The target is a TetR/AcrR family transcriptional regulator from the Terrabacteria group.

Target sequence: MVPPVGPGLDSTIASTGPSSTTTKEASVPEDTSRSGRKRQAIVEAATALFLDKGYQGTSMDEIASAAAVSKQTVYKHFADKERLFSAMILGTLTAVAEPFATEIRALTETEDVEKDLGELARSYVAAVLQPRVVQLRRLIISEAGRLPALTRAYYERAPERTLRGLADCFEHLAGRGLLKVDEPPVAAEHFAFLILGRLLDKALFYGLPEPFPEAELNRSAEAGVRVFLAAYRPR

Starting minibinder sequence: SFKEEAKRILKEILDLLKNPDSSDDQIIAKIKELIKYAKDNPGEPDAKVIVLFSEFLVDFVKDGSSSREELVRAALLIVL

The predicted pose of the binder on its target:
């Protein structure tokens, strides 16, 4: 499970406080504070529009209107639509993918591998199958031909990075005798795809207009871990 | 190699972000070193993405709205 994404980029999606970041002073200089709030409003508006209408269907004018700023203000912060799109990607990755990567690394210290793999699996399926994360994945897939560098950047930093992190983790756990793993990258793929399975496939076709029930996500995670451990527990 | 040097610069950015005494100007200057390095190597597969993500990280630092922890999480995603 990933809590609401970072306050700057997640506030429009999850209604978390937009900036929990502490300011340096009791009174922030107006130019800096106002500029930061406008940049954040622009990214939030752009994100909503990109996810709703796609990259090609969104204009800088629409973003300015939705953020309640002038077009000049948008260009002051972002030279073009590609930079805004890259900001959306990095923000989502920072809020969702990086915290999960940290959780994977922490698993190397486990004292109860079965319990902690179950918790990791539940966090994984919950993180990947958030409606906005699914919408982003669908959007990136649909734009792959037009924005190949950003598509590759997303894949390398979310799915592939997750698989590498899992592989490294499983190699460490095997070294501790907690798992029996001959091919860590293959074990990582088994773990990830057993857990995400048909739910991710369905979400990619249908867009996940409503979230999966938590119980369904948890059942998929638990069933996937059960199969994984049957194959990878020590002998 | 390009990736090794980019990671070296990224390590310096991370060290500055994790040091509470570092100023935003120091952090931005180091990020701009990474941007320049990537722009000087445009044939490298990751150069464009490093530029785009690093430029956005500069904006996050300038805004003052993101915690140092949030900035570290974003920075870790710039160079793989």

Nothing here is measured in a lab: structures and outcomes alike are computed predictions.

Q: In the binder's helix 4, E70 rests against the target's P7. Does E70Y improve or worsen binding?

A: It is predicted to improve it, and this variant becomes the running best. The tyrosine lies against the target's T94 instead. Its ring may offer that helix a broader packing surface than glutamate can.

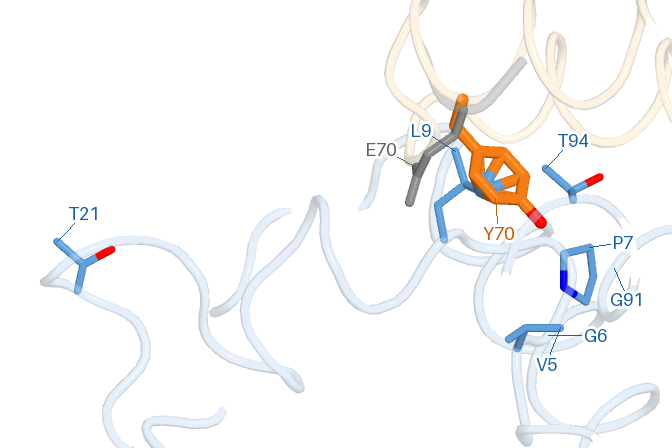
E70Y, with the old side chain in gray, the new one in orange, and target residues including P7 and T94 in blue. Throughout, dashed lines are the polar contacts of just the one model drawn; the text follows the consensus of the predictions, so the two can differ.

Q: F53, in the binder's helix 3, nestles among the target's S86, I89, L90 and R157. What happens to binding with F53M?

A: Predicted binding deteriorates sharply, so F53 stays. Methionine keeps L90 and R157 but loses S86 and I89, and the binder's L52 parts from the target's L150. A slim, flexible chain probably cannot fill this largely nonpolar space as the ring does.

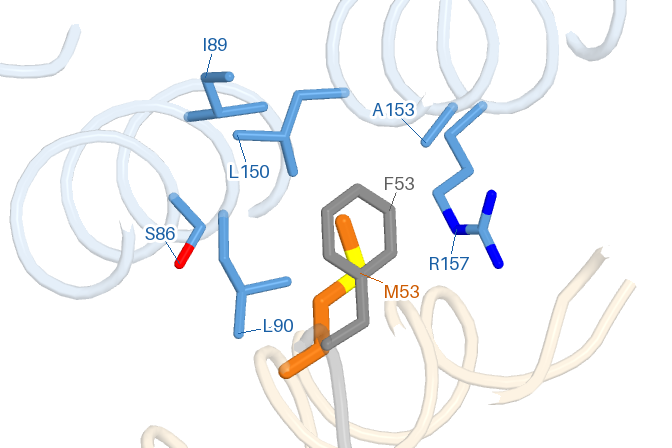
F53M beside the target's S86, I89, L90 and R157.

Q: Also in helix 3, the binder's V49 touches the target's A149 and A153. Does V49Y weaken or strengthen binding?

A: It weakens predicted binding, and the running best keeps valine. Tyrosine retains both alanines, reaches the target's L150 and hydrogen bonds to its E82. However, the binder shifts, and its L52 loses the target's S86 and L150. The larger ring may gain its contacts at a neighbor's expense.

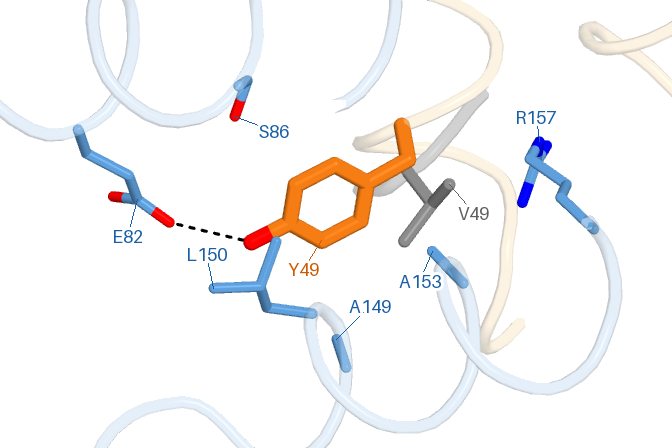
V49Y with the target's E82, A149, L150 and A153.

Q: Further along helix 3, the binder's D63 touches the target's G36 and forms a salt bridge with its R39. How should D63Q affect complex formation?

A: Complex formation is predicted to be disfavored, so D63 remains. Glutamine still touches R39, but the salt bridge disappears and the binder repositions. The negative charge probably helps hold this end of the helix.

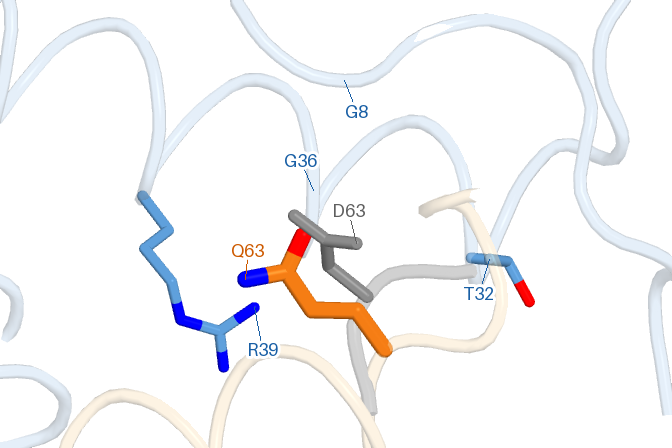
D63Q near the target's G36 and R39.

Q: The binder's F56, midway along helix 3, contacts the target's F78, A87 and L90. How would you characterize the outcome of F56V?

A: Greatly improved binding is predicted, making E70Y/F56V the running best. Valine keeps A87 and L90 and trades F78 for the target's S86, while the binder's L52 loses the target's R83 and S86. A compact side chain may let the helix seat more comfortably, though the contacts alone don't explain so large a gain.

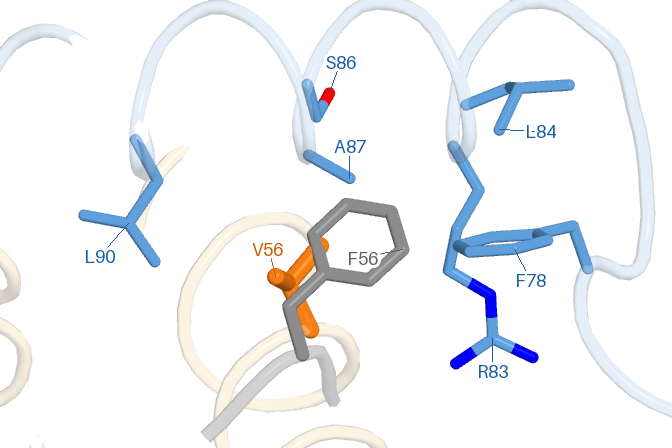
F56V among the target's F78, S86, A87 and L90.

Q: In helix 4, the binder's L77 meets the target's L90, L93, T94 and R161, and its backbone hydrogen bonds to the target's R157. Should the L77N variant bind worse than the running best?

A: No, it is expected to bind about as well, and the substitution is not kept. Asparagine preserves the L90 and L93 contacts and the backbone bond, and hydrogen bonds to T94 and R161. These bonds may offset the loss of leucine's nonpolar surface.

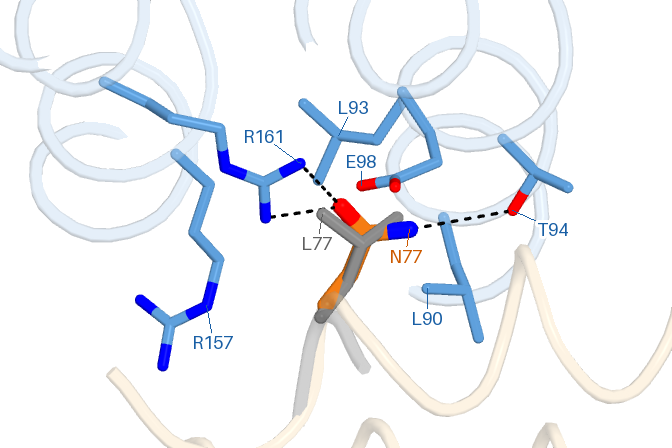
L77N with the target's L90, L93, T94, R157 and R161.

Q: The binder's F60, in helix 3, leans on the target's L90. Can you tell whether F60L improves or worsens binding to the target?

A: It improves predicted binding, and the running best becomes E70Y/F56V/F60L. Leucine only grazes the target's R39, but the binder shifts and its L52 regains the target's R83 and S86, although other packing is lost. The benefit may be indirect, with less bulk letting the helix settle differently.

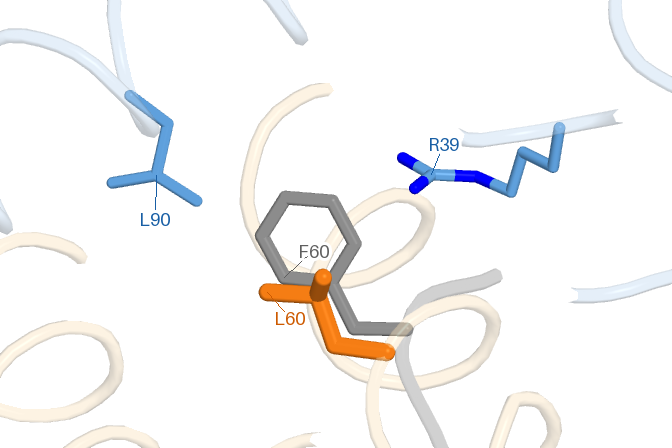
F60L with the target's R39 and L90.

Q: The binder ends in a loop, where L80 lies against the target's E156 and R157. What happens when it carries L80F?

A: Binding is predicted to stay level, so leucine remains. Phenylalanine keeps both contacts and extends to the target's E160 and R164. All these partners are charged, which may be why extra nonpolar surface earns little.

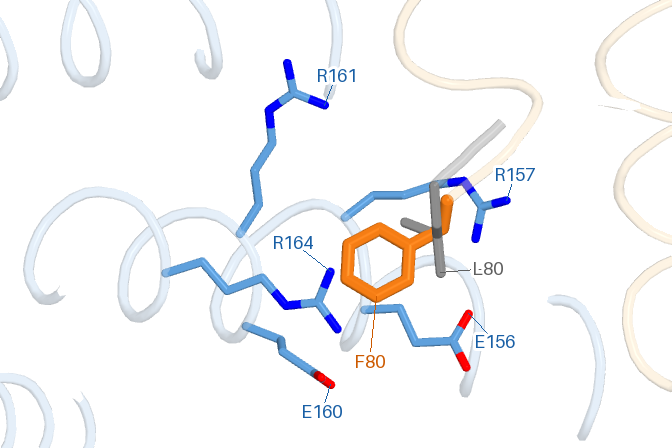
L80F beside the target's E156, R157, E160 and R164.

Q: Back in helix 3, the binder's L52 fits against the target's E82, R83, S86 and L150. Does L52V weaken or strengthen binding?

A: It weakens the modelled binding and is dropped. Of those partners, valine holds only S86, and the binder moves. The shorter branch probably lacks the reach to span both target helices.

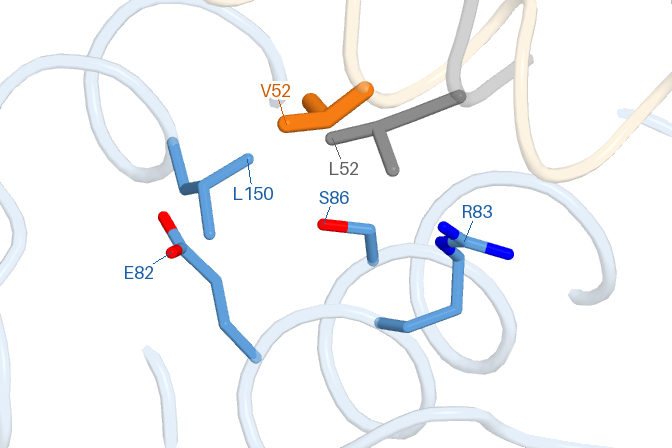
L52V among the target's E82, R83, S86 and L150.

Q: The binder's S66 sits in a loop, with no consistent contact to the target. What should S66Q do to complex formation?

A: It is predicted to leave complex formation unaffected, and the running best stands. Glutamine just brushes the target's Q40, probably too lightly to matter.

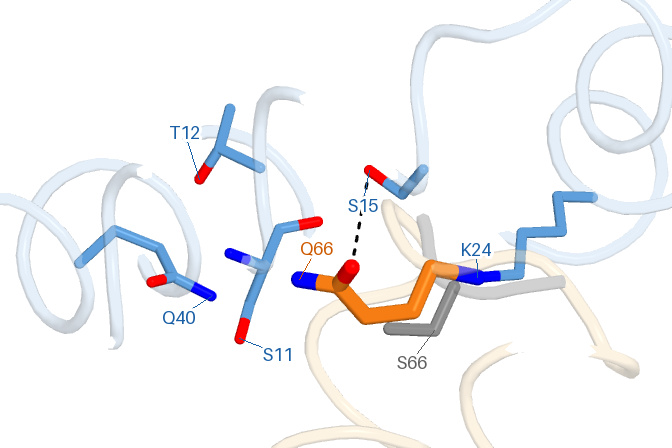
S66Q with the target's S11, T12 and Q40.

Q: E55, in the binder's helix 3, forms a salt bridge with the target's R83. How would you describe the outcome of E55G?

A: Predicted binding is essentially unchanged, so E55 stays. The glycine backbone hydrogen bonds to R83, and the binder's D59 takes over the salt bridge. That handover may cover for the missing side chain.

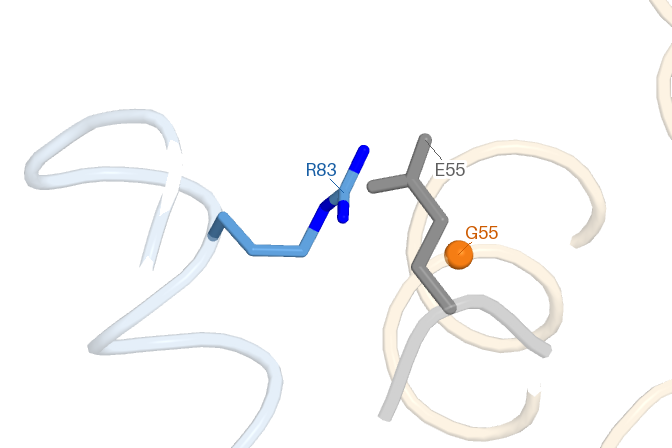
E55G next to the target's R83.

Q: This step returns to the binder's terminal L80, against the target's E156 and R157. Should the L80A variant bind worse than the running best?

A: No, the prediction is about the same, and alanine is not carried forward. It touches only E156, while the backbone of the binder's L76 gains a hydrogen bond to the target's R161. Together with L80F, this suggests that size matters little here.

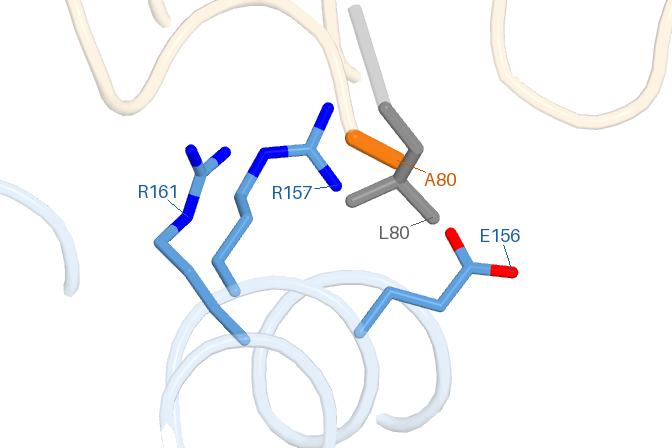
L80A near the target's E156, R157 and R161.

Q: The binder's loop residue S65 makes only glancing contact with the target's P18. Does S65H improve or worsen binding?

A: Neither; the computed effect looks neutral, and serine stays. Histidine settles against the target's S33, G36 and R37. These new contacts bring no evident benefit, perhaps because they lie at the rim of the interface.

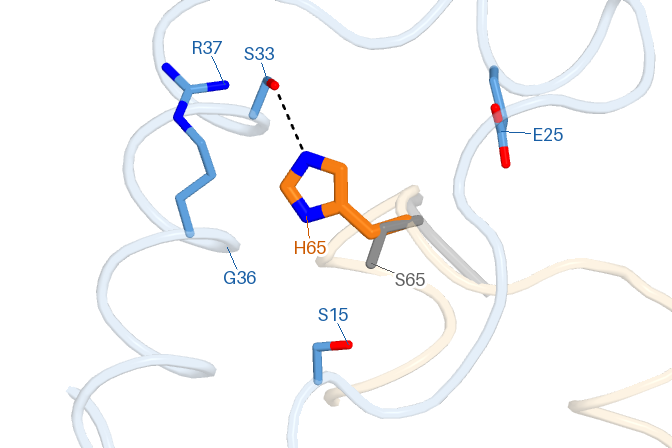
S65H with the target's S33, G36 and R37.

Q: In helix 4, the binder's L76 skims the target's E98. What happens to binding with L76K?

A: It is expected to stay level, leaving the running best as it is. Lysine ends up near the target's R105, another positive charge. Its flexibility and the surrounding water may soften the repulsion.

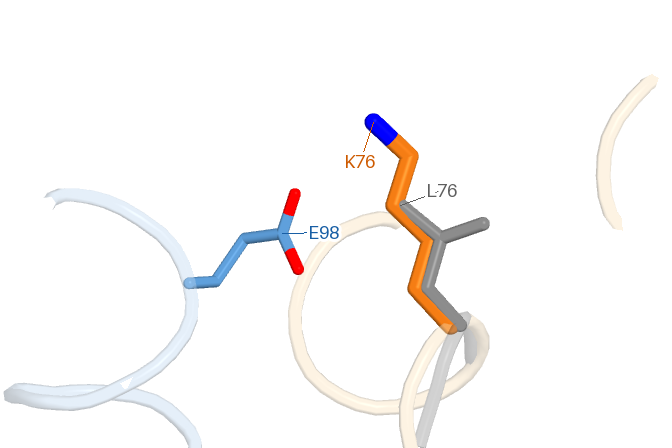
L76K alongside the target's E98.

Q: The binder's L52 still bridges from helix 3 to the target's E82, R83, S86 and L150. Does L52D strengthen or weaken binding?

A: It is predicted to weaken it, so leucine is retained. Aspartate gives up that packing and puts a negative charge near the target's E82, and the binder shifts. As with valine, lost reach is a likely cause, here perhaps joined by repulsion.

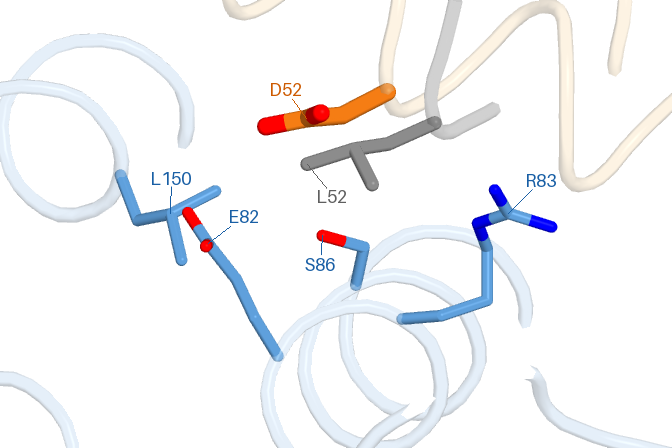
L52D with the target's E82, R83, S86 and L150.

The best design overall carries E70Y/F56V/F60L. It is predicted to bind far better than the start, with a confidently modelled interface.

Final sequence: SFKEEAKRILKEILDLLKNPDSSDDQIIAKIKELIKYAKDNPGEPDAKVIVLFSEVLVDLVKDGSSSREYLVRAALLIVL

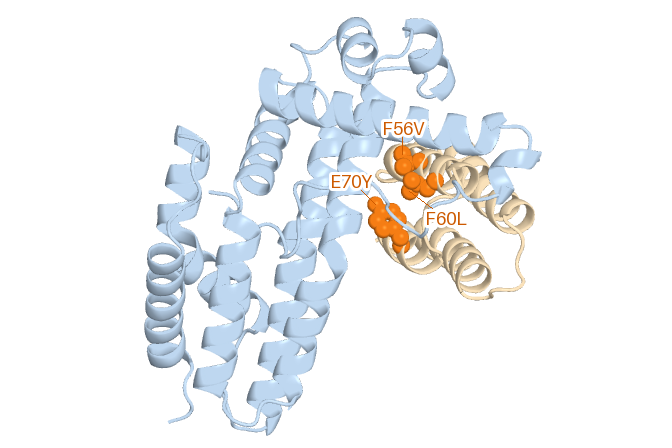
The whole final complex, with the target in pale blue, the binder in pale orange and the side chains that differ from the start as orange spheres.

So what does this target want from a binder? The predictions favor well-fitted nonpolar side chains along the binder's helix 3. Position 53 does much better with phenylalanine than methionine against the target's S86, I89 and L90, and position 52 prefers leucine, which reaches from the target's E82 to its L150. Nearby, smaller residues beat aromatic rings: valine at 49, leucine at 60 and especially valine at 56. At the helix's far end, the binder's D63 is favored for pairing with the target's R39.

On the binder's helix 4, the predictions favor tyrosine over glutamate at 70, beside the target's T94, while 77 accepts either leucine or a hydrogen-bonding asparagine. Binder positions 55, 65, 66, 76 and 80 tolerate the substitutions tried, and added contacts alone do not guarantee a gain. The changes to avoid, by these predictions, are removing the ring at 53, shortening 52 or making it acidic, neutralizing 63, and placing bulky aromatics at 49, 56 or 60.